Target, anti-silencing function 1B histone chaperone (Bilateria): MAKVSVLNVAVLENPSPFHSPFRFEISFECSEALADDLEWKIIYVGSAESEEFDQILDSVLVGPVPAGRHMFVFQADAPNPALIPETDAVGVTVVLITCTYHGQEFIRVGYYVNNEYPNPELRENPPPKPDFSQLQRNILASNPRVTRFHINWDSNTDRLEAPENQDPALGCGLPLSYTPIKGLGLPGYIPGLLPENSMDCM

Starting design, a 75-residue minibinder: MKIYLINLPDGKSLAIYLFKNGELSVWYKDGNNSYEVVLEKYDPDKPYYEPEVEIDGEEYTLYIDKDEDSVRLEQ

The two are predicted to dock like this:
Amino acid sequence: MAKVSVLNVAVLENPSPFHSPFRFEISFECSEALADDLEWKIIYVGSAESEEFDQILDSVLVGPVPAGRHMFVFQADAPNPALIPETDAVGVTVVLITCTYHGQEFIRVGYYVNNEYPNPELRENPPPKPDFSQLQRNILASNPRVTRFHINWDSNTDRLEAPENQDPALGCGLPLSYTPIKGLGLPGYIPGLLPENSMDCM
Amino acid sequence: MKIYLINLPDGKSLAIYLFKNGELSVWYKDGNNSYEVVLEKYDPDKPYYEPEVEIDGEEYTLYIDKDEDSVRLEQ
């Protein structure tokens, strides 16, 4: 049984200029006190084609966590535009919020992010190099994609024996999803990259 | 950054944001009402000073023990 459940994620100050910080209000419930920290990360997917362009925008430790309901604001600076492929700068991508306990990721909340020029002239005649100073970032906050993973809440280094039988073709055992959340209607995604089952997890 | 959480009586709470540069930001929540608390006597370069906070007209000392990874609020 999961000791931590996310109750809500509110996307603050949205839409915003591309360079504005991400701000999320995260509410969660802890069924019993945790002795160690939760680690929350915000990850910007720089390109849907490859995880090598993922940027961890910030990481925060929360803890020790008493039992009960909790809320905090997680703010992270915008991604470094120099690390975003020019062909992926304008259009739709993903921002992820993840939480781990004892190095084990138990929740991943994804949002589609649309970066577009609010100026119609720039939308019709986009500059050959993306102009991030003119881009507006719109997080599609009404359609989060939530994936939950079972973890061992009592685990430590002595408890790594069970994962030794994992299939090496699966890598670290965590699925990576760069594909759009169904129902957003966003063009340009490659359909074969989406794990169809993850939409059913809440 | 590190966030400490303190439960207070009657469903009230504190969230204590400790930034990498040693600065603190303390937020008090009472139901849907929240505000950033003024810190007095806090100096991130002087570990012997415990910050004083005022919450709803009452004054408290906030004790943060990074070695024991613990926080408490006392009058």

The site comprised target strand residues 59–62 and 70–73, nearby Phe28, and loop residues including Asp37 and 63–67. The binder's first strand ran alongside it, with Met1 and Ile3 making backbone hydrogen bonds to the target. Every structure and outcome described here was computed, and nothing was measured in the laboratory.

Each variant carried one binder mutation and was compared with the reference, the best design up to that point.

## Variant 1: I3K

I3K ranked far worse than the starting design. The binder's Ile3 had rested against target Val60, Val62 and Phe72 while its backbone paired with Leu61 and Gly63. With lysine there, no reliable binding arrangement was predicted. A charged amine probably suited this nonpolar patch poorly, since burying a charge without a partner is costly.

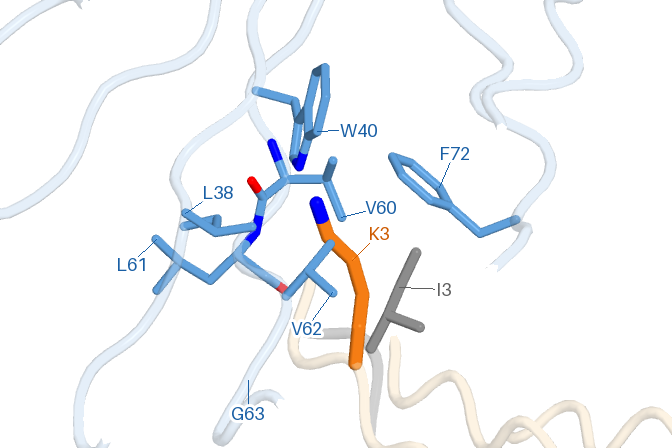
I3K laid onto the earlier design's pose near target Val60, Val62 and Phe72, with the old side chain gray, the new one orange and target residues blue. Throughout, dashed lines are the polar contacts of just the one model drawn; the text follows the consensus of the predictions, so the two can differ.

## Variant 2: N7K

Lysine at position 7, N7K, ranked worse. The binder's Asn7 had lain against target Pro66 and hydrogen-bonded to the Ala67 backbone, whereas lysine leaned on His70. Elsewhere, binder Lys2 gained contact with target Gly63, but binder Tyr17 lost its packing on Phe72. The long, charged side chain may have unsettled the fit beyond its own position.

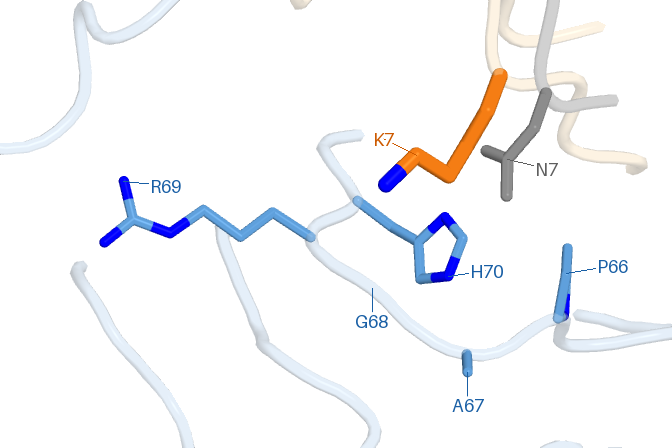
N7K with target Pro66, Ala67 and His70.

## Variant 3: N7T

N7T left the ranking about where it was, and Asn7 stayed. Threonine only grazed target Pro66 and His70 and lacked the hydrogen bond to Ala67. That bond therefore seemed dispensable, at least when the replacement was small and uncharged.

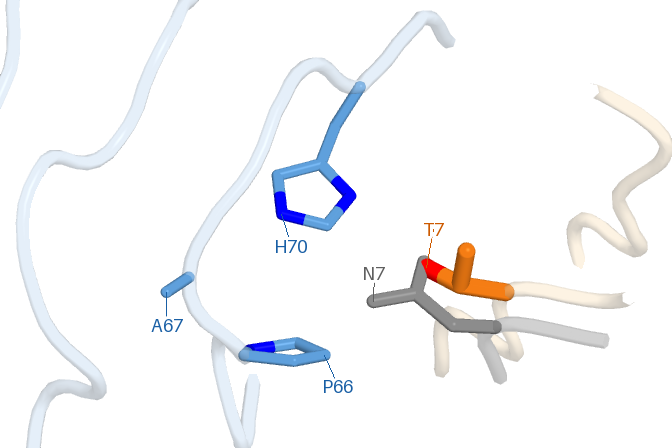
N7T beside target Pro66, Ala67 and His70.

## Variant 4: D69F

The D69F variant ranked worse. On the binder's seventh strand, Asp69 had touched target Pro64 while sitting close to the like-charged Asp37. Phenylalanine removed that repulsion but found no stable contact of its own, although binder Lys2 gained packing on Gly63. A large nonpolar ring apparently had little to offer beside an acidic loop residue.

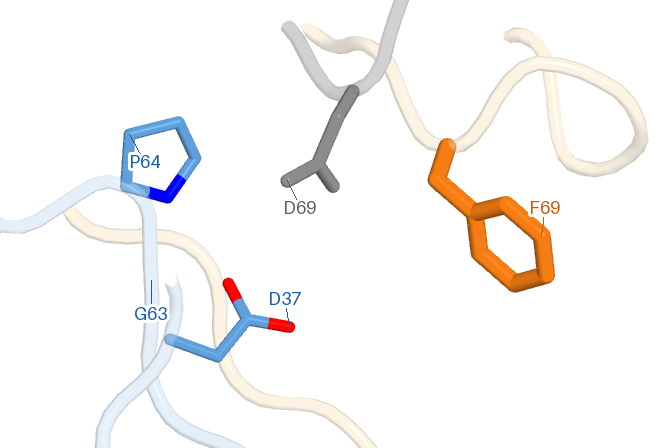
D69F with target Asp37, Gly63 and Pro64.

## Variant 5: L5S

With L5S, the design ranked far worse. The binder's Leu5, on the first strand, had nestled against target Val62 and His70, and the serine variant could not be placed on the target with confidence. Serine is short and polar, so it probably left this surface uncovered.

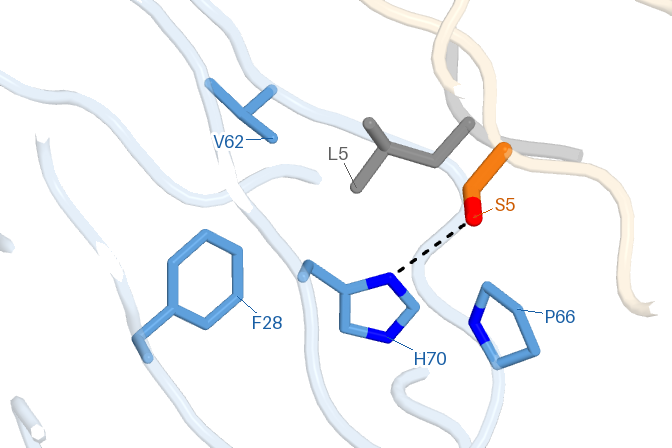
L5S among target Phe28, Val62, Pro66 and His70.

## Variant 6: D69N

D69N ranked better and became the reference. Where the binder's aspartate had faced target Asp37 with the same charge, asparagine formed a hydrogen bond to it. An amide is about the size of a carboxylate, but it is neutral and can donate hydrogen bonds. Since phenylalanine had also removed the charge without benefit, the gain probably depended on supplying a compatible polar partner as well.

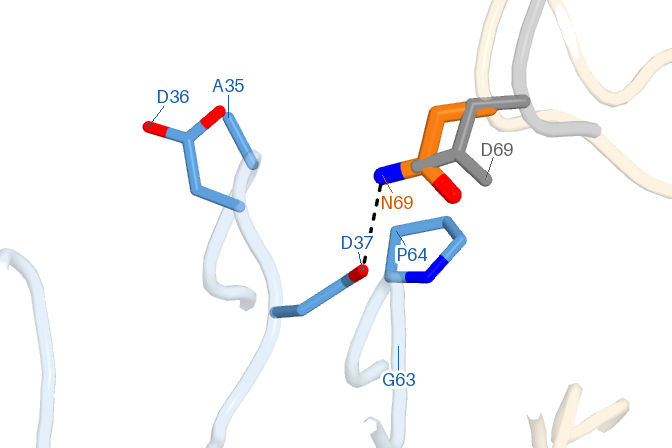
D69N near target Asp37, Gly63 and Pro64.

## Variant 7: P51V

Adding P51V gave a design that ranked better, and it took over as the reference. Neither proline nor valine at this position, in the binder's fifth strand, had a lasting contact with the target, so the interface did not explain the gain. Valine favors strands and has the backbone NH that proline lacks, which may have helped the binder's own fold.

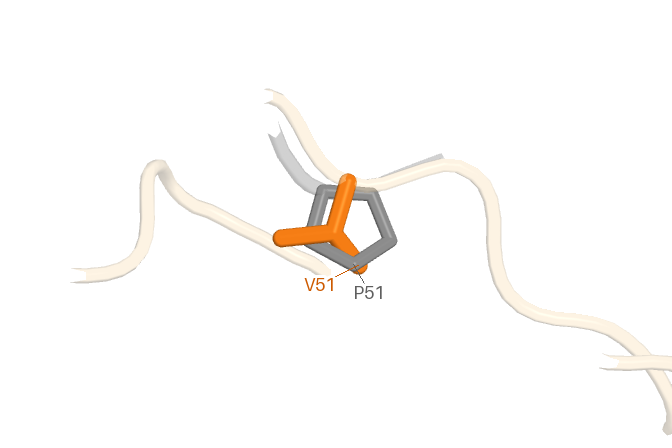
P51V, with no target residue close enough to be drawn.

## Variant 8: K46S

K46S ranked about level with the D69N/P51V reference and was not kept. This binder loop position made no sustained target contact before or after the mutation, consistent with its charge mattering little to the interface.

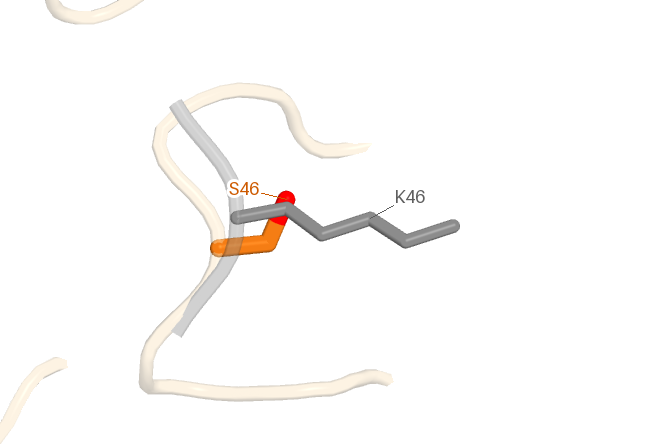
K46S, with no target residue within drawing range.

## Variant 9: Y17M

The Y17M variant ranked far worse. In the reference, Tyr17 reached from the binder's second strand to hydrogen-bond with the backbone of target Val73. Methionine has no hydroxyl to make that bond and settled on no other target residue, suggesting that a flexible nonpolar chain could not stand in for tyrosine.

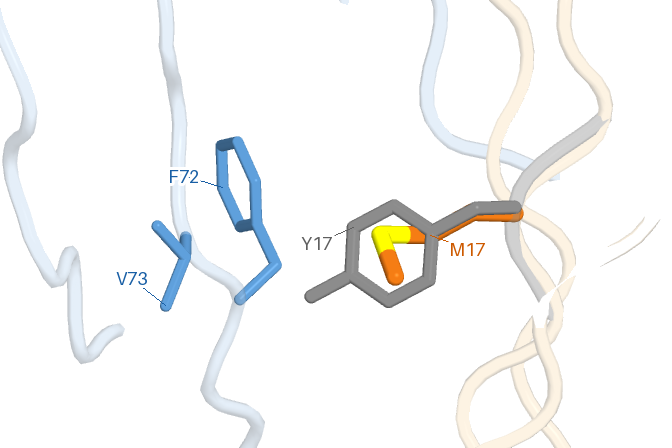
Y17M next to target Phe72 and Val73.

## Variant 10: K2R

K2R ranked far worse, even though it preserved the charge. Like the binder's Lys2, arginine formed a salt bridge with target Asp37, lay against Leu61 and hydrogen-bonded to the Gly63 backbone.

The differences lay elsewhere. Binder Leu5 gained contact with target Phe28, but binder Asn7 lost its packing on Pro66 and Asn69 its hydrogen bond to Asp37. The bulkier guanidinium group may have crowded Asn69 away from their shared partner, though the contacts did not fully account for so large a drop.

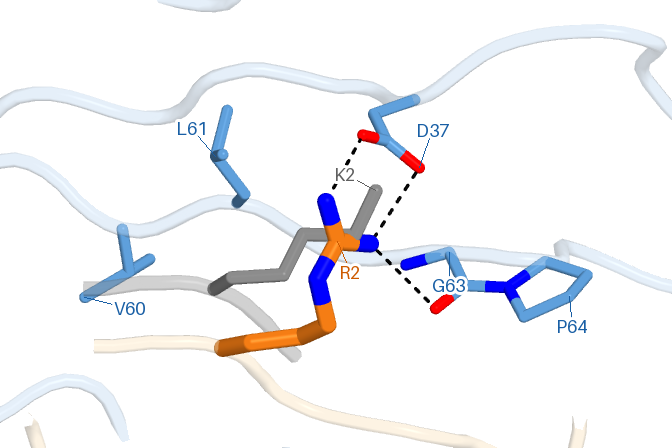
K2R with target Asp37, Leu61 and Gly63.

## Variant 11: Y17A

Alanine at position 17, Y17A, ranked far worse. The binder lost its hydrogen bond to the target's Val73 backbone, and the remaining methyl group held no contact with the target. As with methionine, the missing ring and hydroxyl were the likely cause.

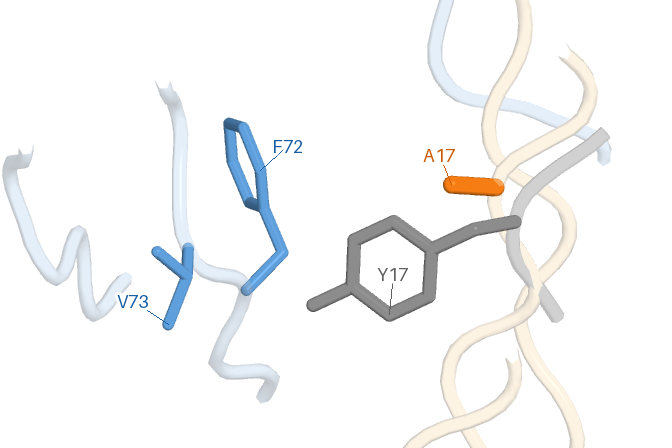
Y17A near target Phe72 and Val73.

## Variant 12: A15V

A15V ranked better, making D69N/P51V/A15V the reference. On the binder's second strand, Ala15 had just brushed target Met71, and valine lightly touched both Met71 and Phe72. Binder Leu5 also gained packing on target Pro66. Valine's own contacts were faint, so it may have helped by supporting its neighbors or stiffening the strand as much as by filling space.

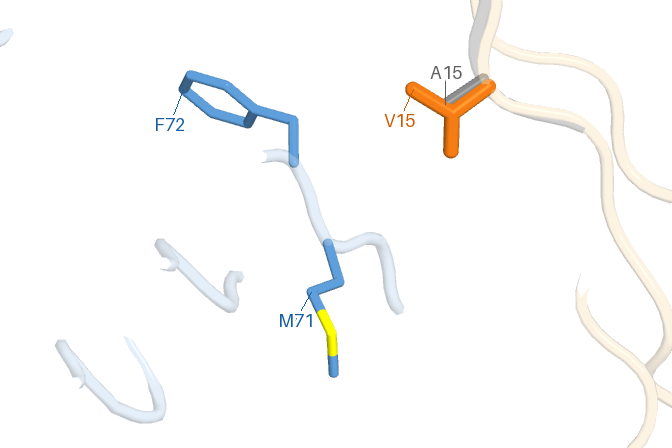
A15V beside target Met71 and Phe72.

## Variant 13: L5T

Against the new reference, L5T ranked far worse. The binder's Leu5 had covered target Val62, Pro66 and His70, while threonine offered only a hydrogen bond to His70. Binder Asn7 lost its hold on Pro66 and Ala67, and Tyr17 its packing on Phe72.

New contacts from binder Lys2 to target Gly63 and from Tyr4 to Pro64 did not compensate. Together with serine, this suggested that position 5 needed nonpolar bulk more than a polar bond.

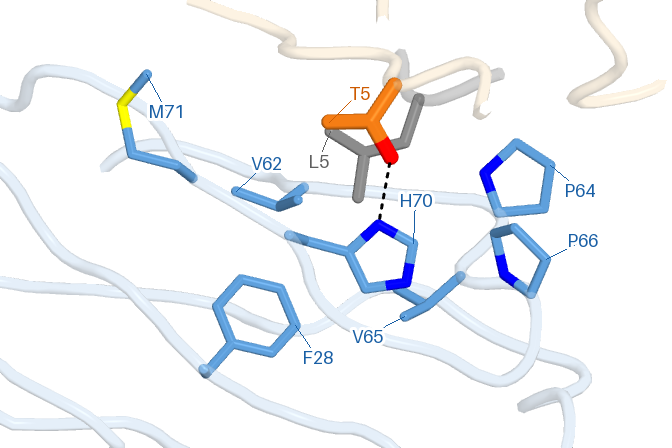
L5T among target Phe28, Val62, Pro66 and His70.

## Variant 14: Y17M with Val15 present

Y17M, now made in the reference carrying Val15, ranked worse. Here the binder's Tyr17 both lay against target Phe72 and bonded to the Val73 backbone, and methionine kept neither interaction. The penalty was smaller than before, but the change of background did not make tyrosine replaceable.

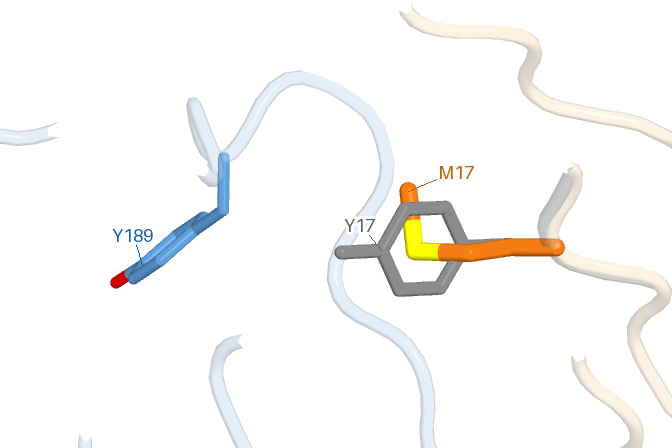
Y17M with the old binder laid onto the new pose and target Tyr189 drawn.

## Variant 15: Y17F

The Y17F variant ranked far worse. Phenylalanine differs from tyrosine only by the hydroxyl, yet the binder lost both the hydrogen bond to target Val73 and the packing on Phe72. The hydroxyl therefore seemed to hold the ring in place, a reading consistent with methionine and alanine, which also lack it.

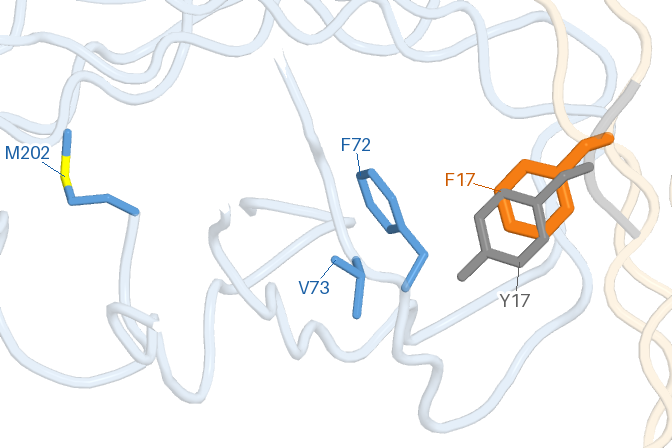
Y17F with target Phe72, Val73 and Met202.

## Variant 16: L5Y

Enlarging position 5 with L5Y ranked worse. Tyrosine kept leucine's contacts with target Val62, Pro66 and His70, reached Phe28 and Met71, and hydrogen-bonded to the Met71 backbone. Binder Lys20 also gained a salt bridge with target Asp58, while Asn69 lost contact with Pro64.

The contacts alone did not explain the decline. The larger ring may have shifted the binder into a less favorable fit, a reminder that a longer list of interactions need not mean higher predicted affinity.

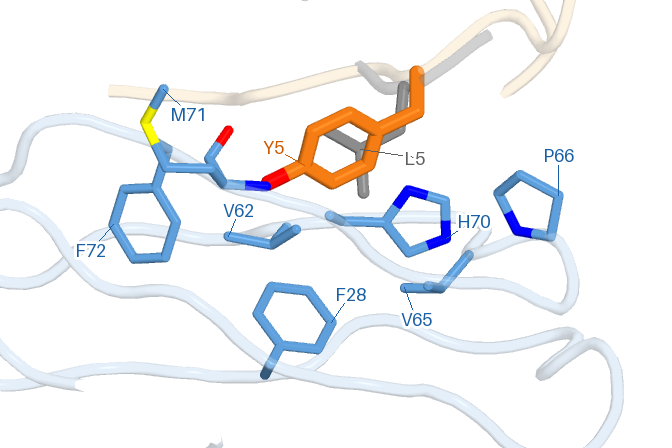
L5Y surrounded by target Phe28, Val62, Pro66, His70 and Met71.

## Variant 17: I3T

I3T ranked worse than the reference. The binder's backbone still paired with target Leu61 and Gly63, and threonine still touched Val62, but isoleucine's contacts with Val60 and Phe72 were gone. Threonine shares isoleucine's branching, which may explain why the strand stayed paired, but it was probably too small and polar to cover the patch.

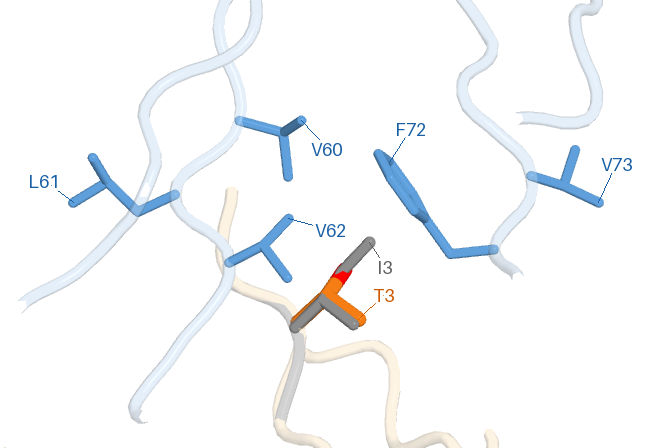
I3T near target Val60, Val62 and Phe72.

## Variant 18: N32A

N32A made no clear difference to the ranking, so Asn32 remained. Neither residue at this binder loop position engaged the target consistently, which fitted the neutral outcome.

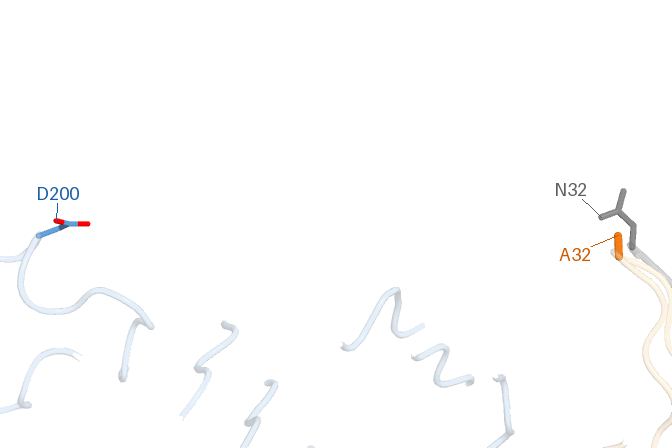
N32A with target Asp200.

## The final design and the target's preferences

The best design overall was D69N/P51V/A15V, which ranked far better than the start and had a confidently predicted interface.

Final sequence: MKIYLINLPDGKSLVIYLFKNGELSVWYKDGNNSYEVVLEKYDPDKPYYEVEVEIDGEEYTLYIDKDENSVRLEQ

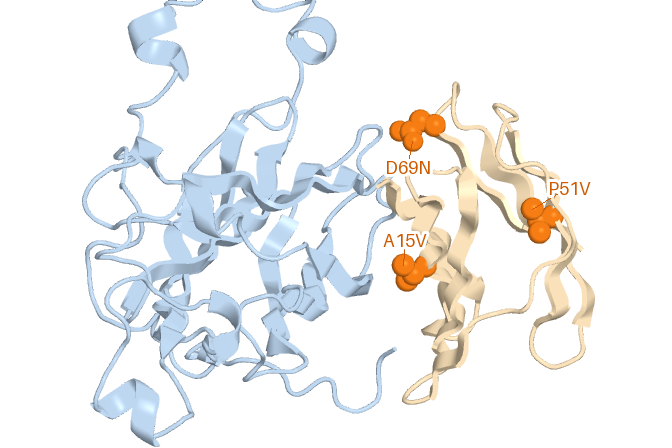
The whole final complex, with the target pale blue, the binder pale orange and side chains that differ from the start shown as orange spheres.

The predictions favored a binder whose first strand paired with target Leu61 and Gly63 and laid medium-sized aliphatic side chains on the adjoining surface. Binder Ile3 covered Val60, Val62 and Phe72, and Leu5 covered Val62, Pro66 and His70. Binder Tyr17 held the other edge of the site at Phe72 and Val73, and appeared to need its hydroxyl.

Around target Asp37, the preferred combination was lysine at binder position 2 for the salt bridge and a neutral amide at 69 for a hydrogen bond. Position 7 accepted either asparagine or threonine. Valine was favored at 15 and 51, perhaps for indirect reasons, while loop positions 32 and 46 were indifferent to the mutations tried.

The changes to avoid, according to these predictions, were polar or charged side chains at binder position 3, small polar residues or a bulky tyrosine at 5, and loss of the hydroxyl at 17. Arginine at 2, lysine at 7, and aspartate or phenylalanine at 69 were also disfavored.